# A nanobody against a Brevibacillus GerAC-like domain

The target was the spore germination GerAC-like C-terminal domain-containing protein of Brevibacillus panacihumi, possibly just one domain of it: MKDRTYVLLSHKSKSKVSEEGIKLDLSLQLDVDEDPTEARFTPAKLKELESAVADTLKKDIEGQIKKLQILKVDPAGFGEKYRVARGGELQADEWLDDLFPAMPVQVTIKIRIEKTGMLS

The starting binder was a 118-residue nanobody: EVQLVESGGGLVQPGGSLRLSCTASGMIFDIALMGWYRQAPGNQRELAATIFSTNKILYADSVKGRFTISRDKNTVYLQMNSLKPEDTAVYYCHLIRLTRSYRLRSYWGQGTQVTVSS

In silico complex, binder last:
């Protein structure tokens, strides 16, 4: 088991689960391991790197949730958020077998990259 | 651990062509970008071309239309056409990976000399 589960649960995350689906917002602050004497990024390059990383993470996280839906397991606890949002009882088999596998998933990723040679 | 090995540099006349290649040794699978920087004597290292995992490509204005970057797995290429004396520099391969622990790691090659002179 590698470290992919970190992405779903790490740093600043917010999730909302309703009849319309699972919405996951993730904000990450990343460092680049850079030789400070050798490189600097233009603002355009840095922006494109942030976009490339965000797109990669979005696809990975959406793929991981899809795998959980296929396996009918909910280690992240989306079912409890759904139960609280609708204000009633939720049977585990109702959630795992019927609702969760069919939930639409929307992931929004915001990335900030620091410790670059930008503009210095 | 990860090493970048450049090749393809050399001496060429103005108007000539060279093709640089760079292969990342060691197994890496989450490459966010690969690219090329260059450094002429007395100057700062500057961007020449970058290709991102999204397939977005950035070129320095000074090389647009003459240089073409491409990538095949962990190897990046720079086709340099219509070379000018001002393209003379050491060219460095550059790679940024996104690790599974969500860290960005930057790697540099040792550089390959390109000399454009009559």
């Amino acid at each position: 088991m590698k470290d992919r589960t970190y992405v779903l649960l790490s740093h600043k995350s917010k999730s909302k689960v309703s009849e319309e689906g699972i919405k996951l917002d993730l904000s990450l602050q990343l460092d680049v391991d850079e030789d400070p004497t050798e490189a600097r990024f233009t603002p355009a390059k840095l922006k494109e790197l942030e976009s490339a990383v965000a797109d990669t993470l979005k696809k990975d996280i959406e793929g991981q949730i899809k795998k959980l839906q296929i396996l009918k397991v909910d280690p992240a606890g989306f079912g409890e958020k759904y139960r609280v949002a609708r204000g009633g009882e939720l049977q585990a088999d109702e959630w795992l077998d019927d609702l969760f596998p069919a939930m639409p998933v929307q992931v929004t990723i915001k990335i900030r990259i620091e410790k670059t040679g930008m503009l210095s | 651990e990860v090493q970048l090995v450049e090749s393809g540099g050399g001496l060429v006349q103005p108007g000539g062509s060279l093709r640089l290649s760079c292969t990342a040794s060691g197994m890496i699978f989450d490459i966010a970008l690969m690219g090329w920087y260059r450094q002429a004597p007395g100057n700062q290292r500057e961007l020449a071309a970058t290709i991102f995992s999204t397939n977005k490509i950035l070129y320095a204005d000074s090389v647009k239309g003459r240089f073409t970057i491409s990538r095949d797995k962990n190897t990046v290429y720079l086709q340099m056409n219509s070379l000018k004396p001002e393209d003379t520099a050491v060219y460095y391969c550059h790679l940024i990976r996104l690790t599974r622990s969500y860290r960005l790691r930057s790697y540099w090659g040792q550089g390959t000399q390109v000399t454009v002179s009559s």

The site combined a target helix, running through Lys45, Glu48, Leu49, Ala52, Val53 and Leu57, with a strand bearing Leu30 to Val32 and the loop from Asp33 to Phe41. The binder's CDR2 lay along the helix, its CDR3 reached between helix and strand, and its framework met the loop. Numbering is sequential along each chain and follows no antibody scheme.

All structures and binding effects here were computed, and none was measured.

## Asp30Ser + Ala32Gln

Predicted binding went up with Asp30Ser + Ala32Gln. In CDR1, Ala32 had only grazed the target's Leu49 and Val53, whereas Gln32 lay against Val53 and hydrogen-bonded to its backbone and to Thr56. Ser30 brushed Thr56, where the aspartate had made no lasting contact. Elsewhere, the binder's Tyr102 gained a hydrogen bond to target Asp60, while its Leu33 loosened from Leu49 and its Leu104 lost a backbone bond to Asp31.

Glutamine's reach and polar tip probably mattered most, though the edits were never separated. Both were carried forward as the running best.

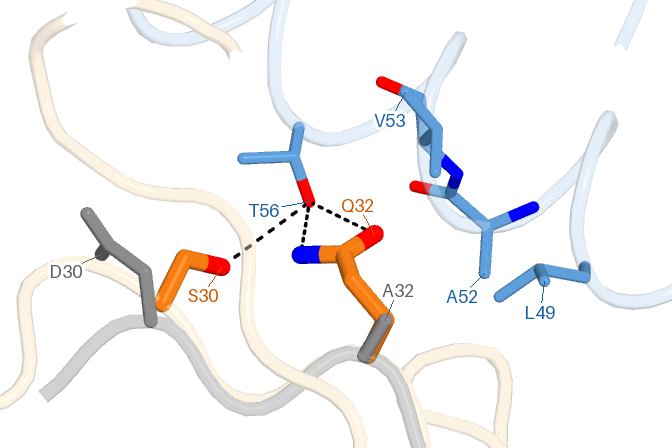
Asp30Ser + Ala32Gln beside target Leu49, Val53 and Thr56, with old side chains gray, new ones orange and target residues blue. These views use one predicted model apiece and draw its polar contacts as dashes; a bond that most other predictions lack is treated as absent in the text.

## Leu98Phe + Ser101Ile

On this prediction, Leu98Phe + Ser101Ile made binding far weaker. In CDR3, Leu98 had rested on the target's Val53 and Leu57, and Ser101 had skimmed Arg4. The variant could not be placed reliably, so its contacts were unknown. A rigid ring may have been too bulky against the helix, or isoleucine may have disturbed the loop.

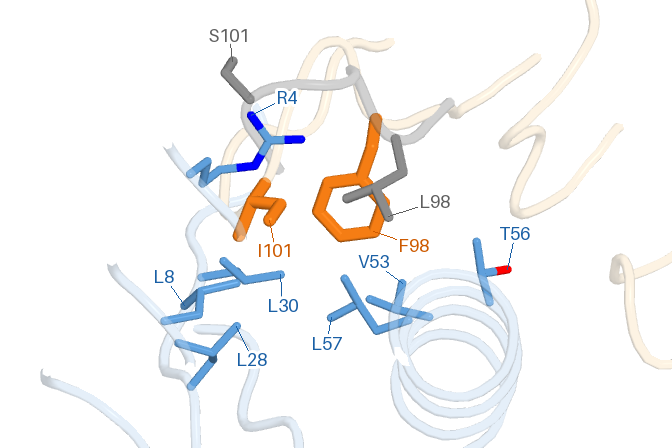
Leu98Phe + Ser101Ile laid onto the earlier pose, near target Arg4, Val53 and Leu57.

## Leu33Met + Tyr102His

With Leu33Met + Tyr102His, the running best was roughly matched in predicted binding, and it stayed in place. Met33 settled against the target's Lys45, which leucine had hardly reached. His102 kept tyrosine's contact with target Leu57 but gave up Arg4, Leu8 and the hydrogen bond to Asp60. Either a gain offset a loss, or neither change counted for much.

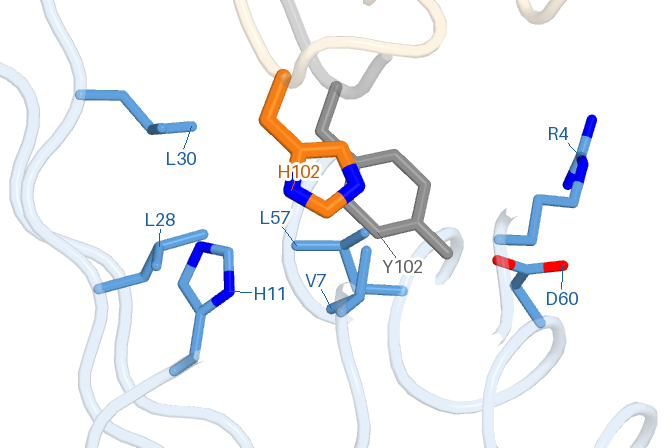
Tyr102His among target Arg4, Leu57 and Asp60.

## Phe29Pro + His94Gly

Carrying Phe29Pro + His94Gly, the binder was greatly impaired in predicted binding. Phe29 had been only lightly in touch with target Asp60, and His94 with Lys45, so the contacts did not explain why no dependable pose emerged. Proline restricts a backbone and glycine frees it, and either could have unsettled the binding loops.

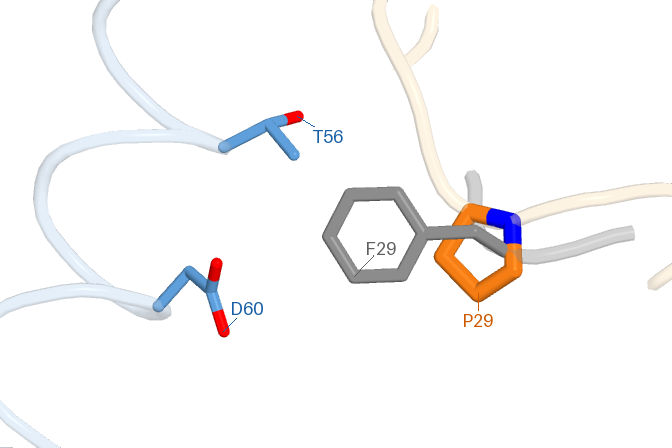
Phe29Pro laid onto the earlier pose, near target Thr56 and Asp60.

## Thr54Gly + Lys56Ser

Thr54Gly + Lys56Ser, both in CDR2, sharply weakened predicted binding. Thr54 had leaned on the target's Ala52, and Lys56 on Glu48. The variant had no well-defined position on the target. Shortening both side chains presumably uncovered the helix, and it also removed a positive charge beside a glutamate.

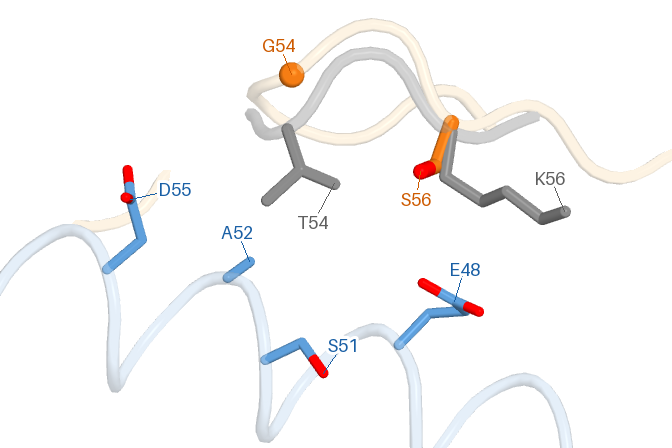
Thr54Gly + Lys56Ser laid onto the earlier pose, facing target Glu48, Ala52 and Asp55.

## Ile96Ser + Ser106His

Predicted binding dropped steeply with Ile96Ser + Ser106His. Ile96 had bridged the target's Phe41 and Leu49, while Ser106 had paired backbone to backbone with target Asp33. No trustworthy complex was obtained. A small polar serine would cover that hydrophobic patch poorly, although histidine may also have disrupted the backbone pairing.

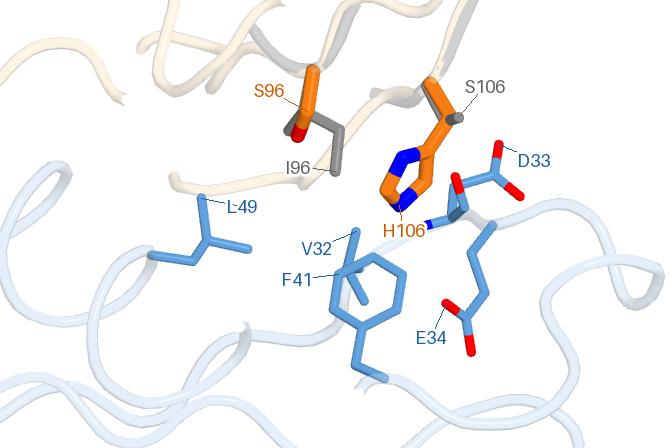
Ile96Ser + Ser106His laid onto the earlier pose, with target Asp33, Phe41 and Leu49.

## Tyr102Phe + Leu104Ala

Tyr102Phe + Leu104Ala was expected to make binding much weaker. Leu104 had nestled among the target's Leu30, Val32, Val53 and Ile113, and alanine reached only Val32. Phe102 touched target Val7 and Leu57, losing Arg4, Leu8 and the Asp60 hydrogen bond.

Ala104 did make backbone bonds to target Asp31 and Asp33, and the binder's Arg103 gained a salt bridge to Asp31, but these did not compensate. The emptied hydrophobic pocket was the likelier cost, since the Tyr102His variant had shed similar contacts at 102 without apparent harm.

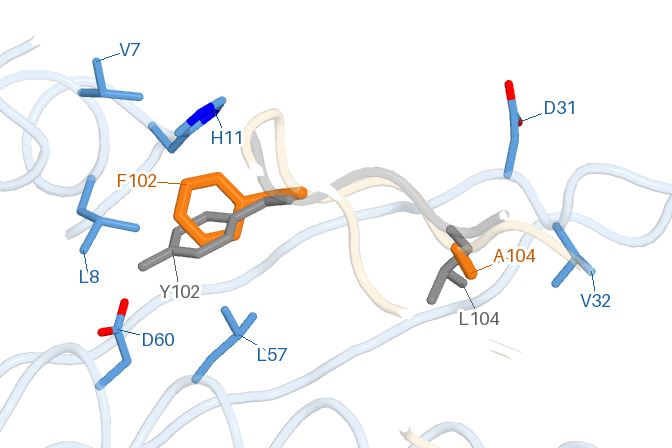
Tyr102Phe + Leu104Ala with target Val7, Asp31, Val32 and Leu57.

## Thr54Leu + Leu98Ile

Thr54Leu + Leu98Ile left the running best much the better predicted binder. Thr54's contact with target Ala52 and Leu98's with Val53 and Leu57 could not be followed, because the new pose was too uncertain. Leucine might have crowded the helix at 54, and isoleucine, which branches nearer the backbone, might have fitted poorly at 98.

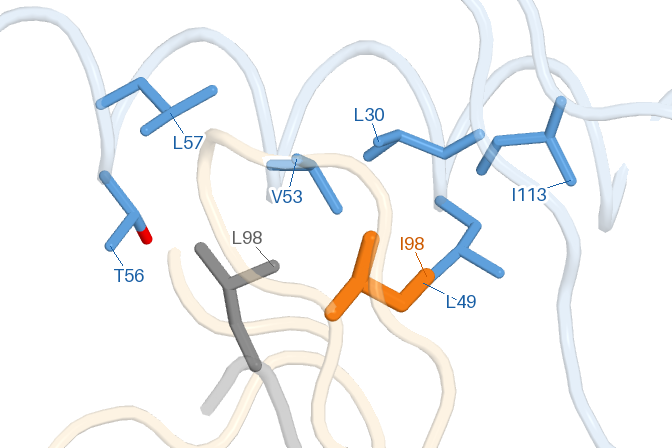
Leu98Ile laid onto the earlier pose, near target Leu30, Val53 and Leu57.

## Leu33Ile + Ser106Tyr

Bearing Leu33Ile + Ser106Tyr, the binder was severely impaired in computed binding and found no settled placement. Leu33 had been at the fringe of target Lys45 and Leu49, with little contact to lose. Suspicion fell more on the large ring at 106, where serine's backbone had bonded to target Asp33, but the pair could not be disentangled.

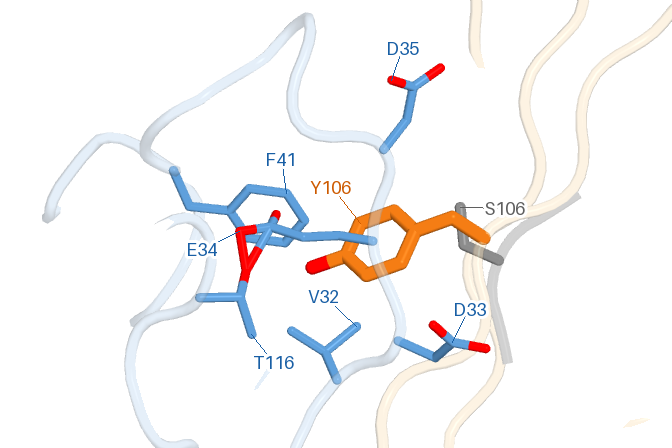
Ser106Tyr laid onto the earlier pose, beside target Val32, Asp33 and Phe41.

## Leu98Ile + Arg100Tyr

The CDR3 pair Leu98Ile + Arg100Tyr greatly weakened modelled binding, leaving the pose unresolved. Arg100 had made a backbone hydrogen bond to target Arg4 while sitting near the like-charged Lys2. Any relief from removing that charge was apparently outweighed by tyrosine's bulk, by disturbing Leu98's fit against target Val53 and Leu57, or by both.

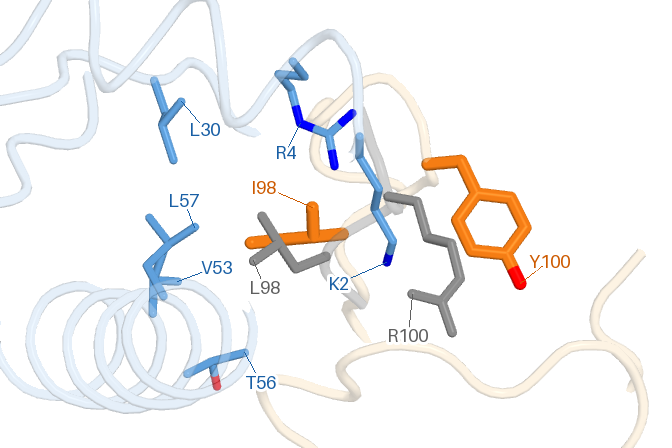
Leu98Ile + Arg100Tyr laid onto the earlier pose, with target Lys2, Arg4, Val53 and Leu57.

## Phe52Gly + Leu58Asn

Predicted binding fell a long way with Phe52Gly + Leu58Asn. Phe52 had spread across the target's Lys45, Glu48 and Leu49, and Leu58 had covered Ala44 and Lys45. No convincing arrangement remained. Lysine and glutamate have hydrocarbon stems that nonpolar groups can shield, and these edits probably stripped away much of that cover.

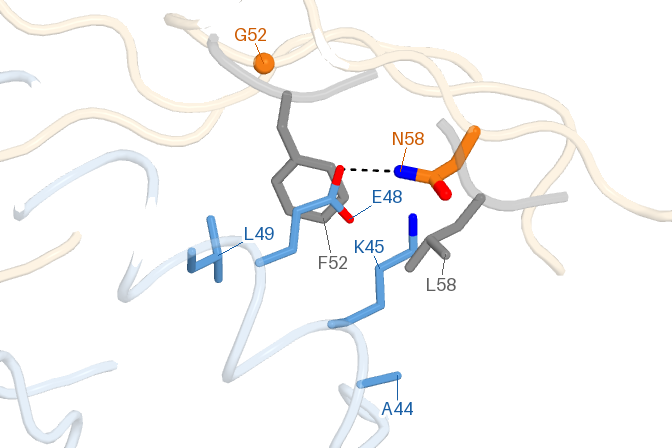
Phe52Gly + Leu58Asn against target Ala44, Lys45, Glu48 and Leu49.

## Ser53Met + Leu104Tyr

According to the prediction, Ser53Met + Leu104Tyr made binding far weaker, and the docking became unreliable. Ser53 had just reached target Ala52 and Thr56, while Leu104 had filled the pocket between helix and strand. Tyrosine was plausibly too large and polar for that pocket, though methionine could also have crowded the helix.

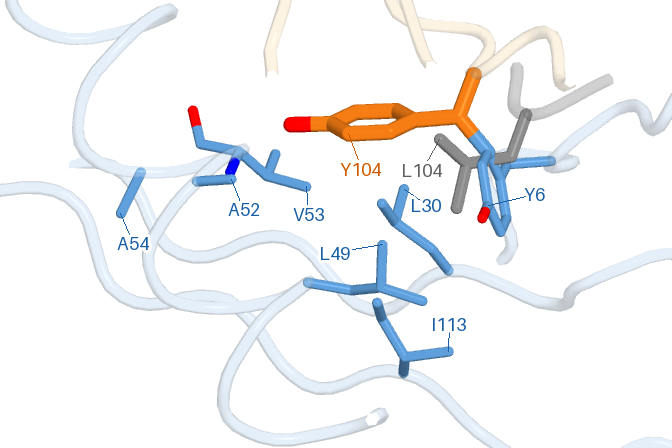
Leu104Tyr among target Leu30, Val53 and Ile113.

## Leu98Ile + Arg100Thr

Against Leu98Ile + Arg100Thr, the running best remained the better predicted binder. Ile98 lost target Leu57 and only glanced off Arg4, Leu30 and Val53. Thr100 no longer bonded to Arg4. The binder's Gln32 gained contact with target Leu49, but its Tyr102 let go of Asp60.

The looser contacts suggested that isoleucine was the poorer shape at 98. Since this variant kept a pose, the partner edits probably contributed to the larger losses seen earlier with Leu98Ile.

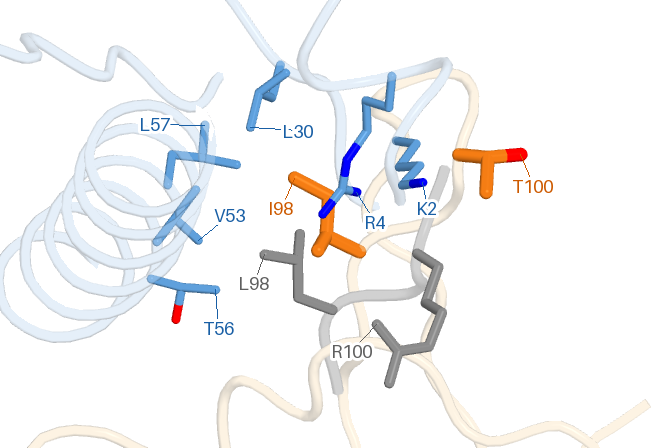
Leu98Ile + Arg100Thr near target Arg4, Leu30, Val53 and Leu57.

## Phe52Tyr + Tyr102Phe

With Phe52Tyr + Tyr102Phe, the binder was impaired in predicted binding. Tyr52 kept phenylalanine's contacts, added target Ala52 and hydrogen-bonded to the Lys45 backbone. Phe102 lay on target Leu28 and Leu57, leaving Arg4, Leu8 and Asp60. The binder's Gln32 and Trp108 also picked up Leu49 and Glu38, respectively.

The contacts did not readily explain the decline. Burying a hydroxyl at 52 may have cost more than its bond repaid, or phenylalanine may have suited 102 poorly.

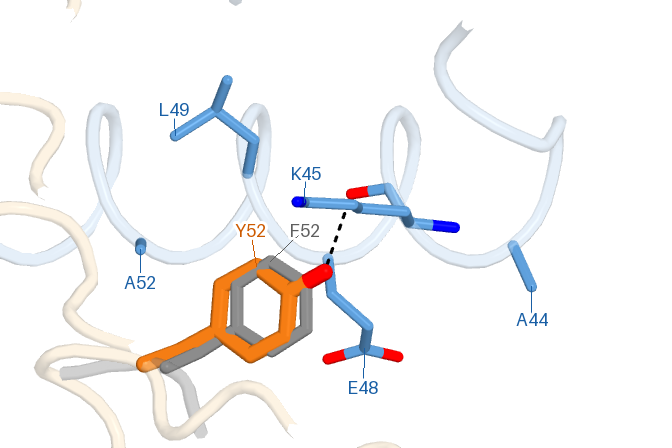
Phe52Tyr over target Lys45, Glu48, Leu49 and Ala52.

## Lys56Asn + Ser106Ala

Lys56Asn + Ser106Ala, in CDR2 and CDR3, heavily weakened computed binding and gave no credible pose. Asparagine lacked the length and charge that Lys56 had offered target Glu48. Alanine could in principle have kept Ser106's backbone bond to target Asp33, and bulk was no explanation here. Either the lysine mattered, or serine's hydroxyl helped to shape the loop.

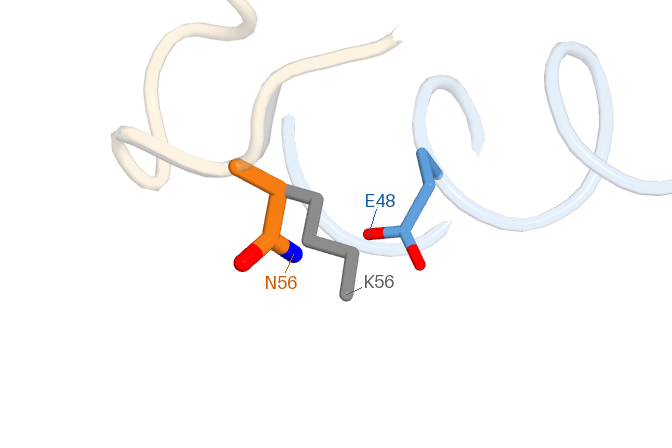
Lys56Asn laid onto the earlier pose, opposite target Glu48.

## Arg100Pro + Ser101His

Predicted binding more or less stayed put with Arg100Pro + Ser101His, and the edits were not kept. Pro100 removed the charge near target Lys2 and traded the hydrogen bond to Arg4 for a faint touch. His101 lost serine's slight contact with Arg4, and the binder's Tyr102 lost its bond to Asp60. These polar contacts therefore looked dispensable, or balanced by reduced repulsion.

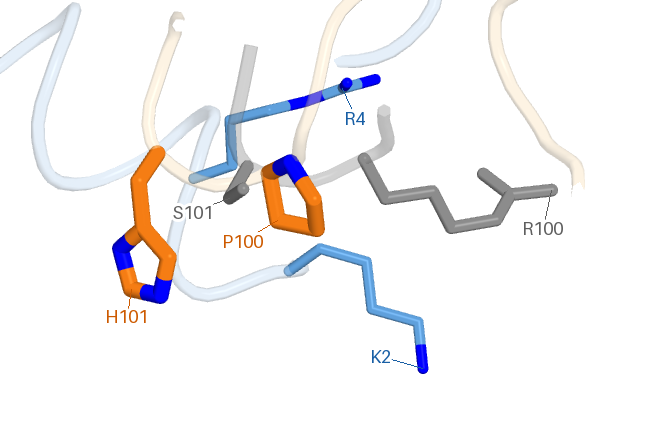
Arg100Pro + Ser101His near target Lys2 and Arg4.

## Leu58Tyr + Leu104Gln

On this prediction, Leu58Tyr + Leu104Gln made binding much weaker, with no clear binding geometry. Glutamine brought an amide to where Leu104 had met the target's Leu30, Val32, Val53 and Ile113, side chains that offer no hydrogen-bond partner. That mismatch seemed a likely cause, though tyrosine may also have fitted Ala44 and Lys45 less well than Leu58 had.

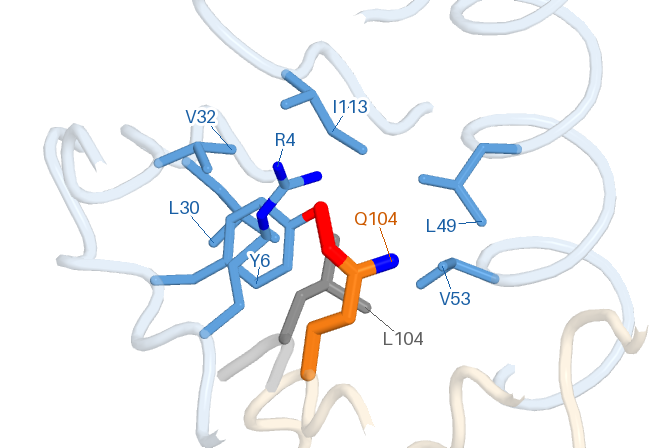
Leu104Gln among target Leu30, Val32, Val53 and Ile113.

## Leu33Asp + Tyr102Leu

With Leu33Asp + Tyr102Leu, the running best was outperformed in predicted binding. The binder's new Asp33 formed a salt bridge with target Lys45, which leucine had scarcely contacted. Leu102 kept target Arg4 and Leu8 while releasing Leu57 and Asp60. Elsewhere, the binder's Gln32 gained Leu49, Tyr37 gained Phe41 and Gln44 hydrogen-bonded to the Pro36 backbone, although Leu98 slipped off Val53.

Pairing the lysine's charge was the most plausible benefit, but leucine's share was not isolated. Both edits were carried forward as the new running best.

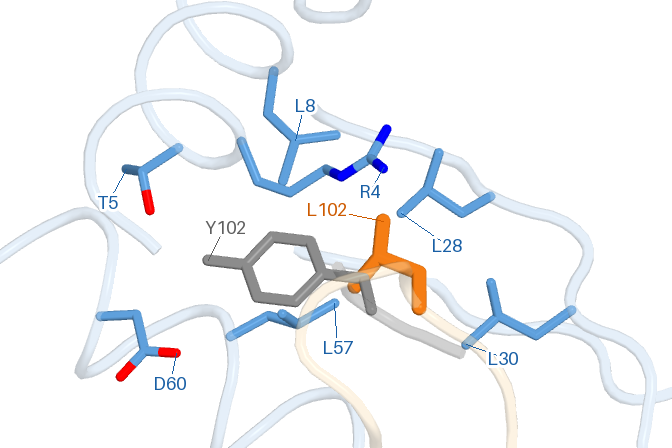
Tyr102Leu with target Arg4, Leu8, Leu57 and Asp60.

## His94Leu + Ile96Val

Carrying His94Leu + Ile96Val, the binder was far poorer in predicted binding, and it adopted a different pose. In the running best, His94 lay against target Phe41 and hydrogen-bonded to Lys45, while Ile96 spanned Phe41 and Leu49. Leu94 made no persistent contact, and Val96 merely brushed target Gln64. Losing the histidine's bond while trimming the isoleucine may have loosened the hold around Phe41.

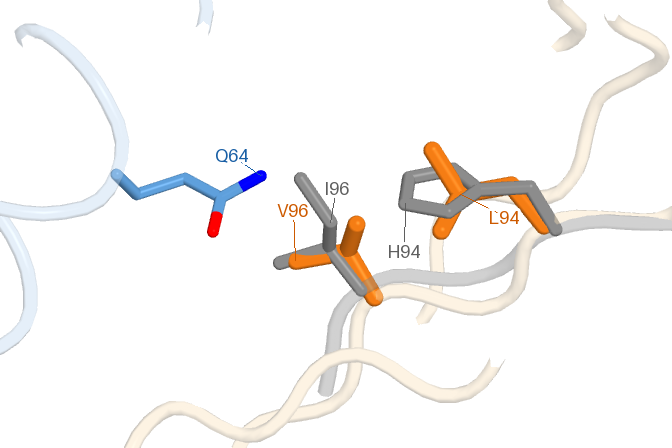
His94Leu + Ile96Val near target Gln64, with the earlier binder laid onto the new pose.

## The best design

The best design overall carried Asp30Ser + Ala32Gln + Leu33Asp + Tyr102Leu. It was predicted to bind far better than the start, through a confidently modelled interface.

Its sequence was: EVQLVESGGGLVQPGGSLRLSCTASGMIFSIQDMGWYRQAPGNQRELAATIFSTNKILYADSVKGRFTISRDKNTVYLQMNSLKPEDTAVYYCHLIRLTRSLRLRSYWGQGTQVTVSS

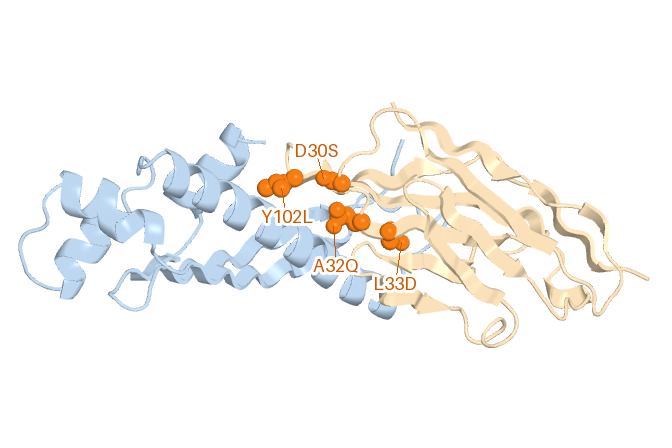
The final complex, with the target pale blue, the binder pale orange and side chains that differ from the start as orange spheres.

## What this target wants

The predictions favored a close-fitting hydrophobic core in the binder: Leu104 against target Leu30, Val32 and Ile113, Ile96 across Phe41 and Leu49, Leu98 on Leu57, and Phe52 and Leu58 along the helix. Because edits came in pairs, each position's role remained an inference.

Around that core, they favored polar side chains with specific partners. The binder's Gln32 bonded to target Thr56 and the Val53 backbone, and its Asp33, Tyr37 and His94 converged on Lys45. Its Thr54 and Lys56 lined the helix, Arg103 paired with the target's Asp33, and framework Gln44, Arg45 and Trp108 held the target loop from Pro36 to Arg40.

Binder positions 100 to 102 looked more forgiving, with leucine at 102 in the best design and no need for a bond to target Asp60. The predictions argued against shrinking, enlarging or adding polarity to the core, and against replacing Thr54, Lys56, His94 or Ser106. Extra hydrogen bonds did not rescue predicted binding when hydrophobic fit was lost.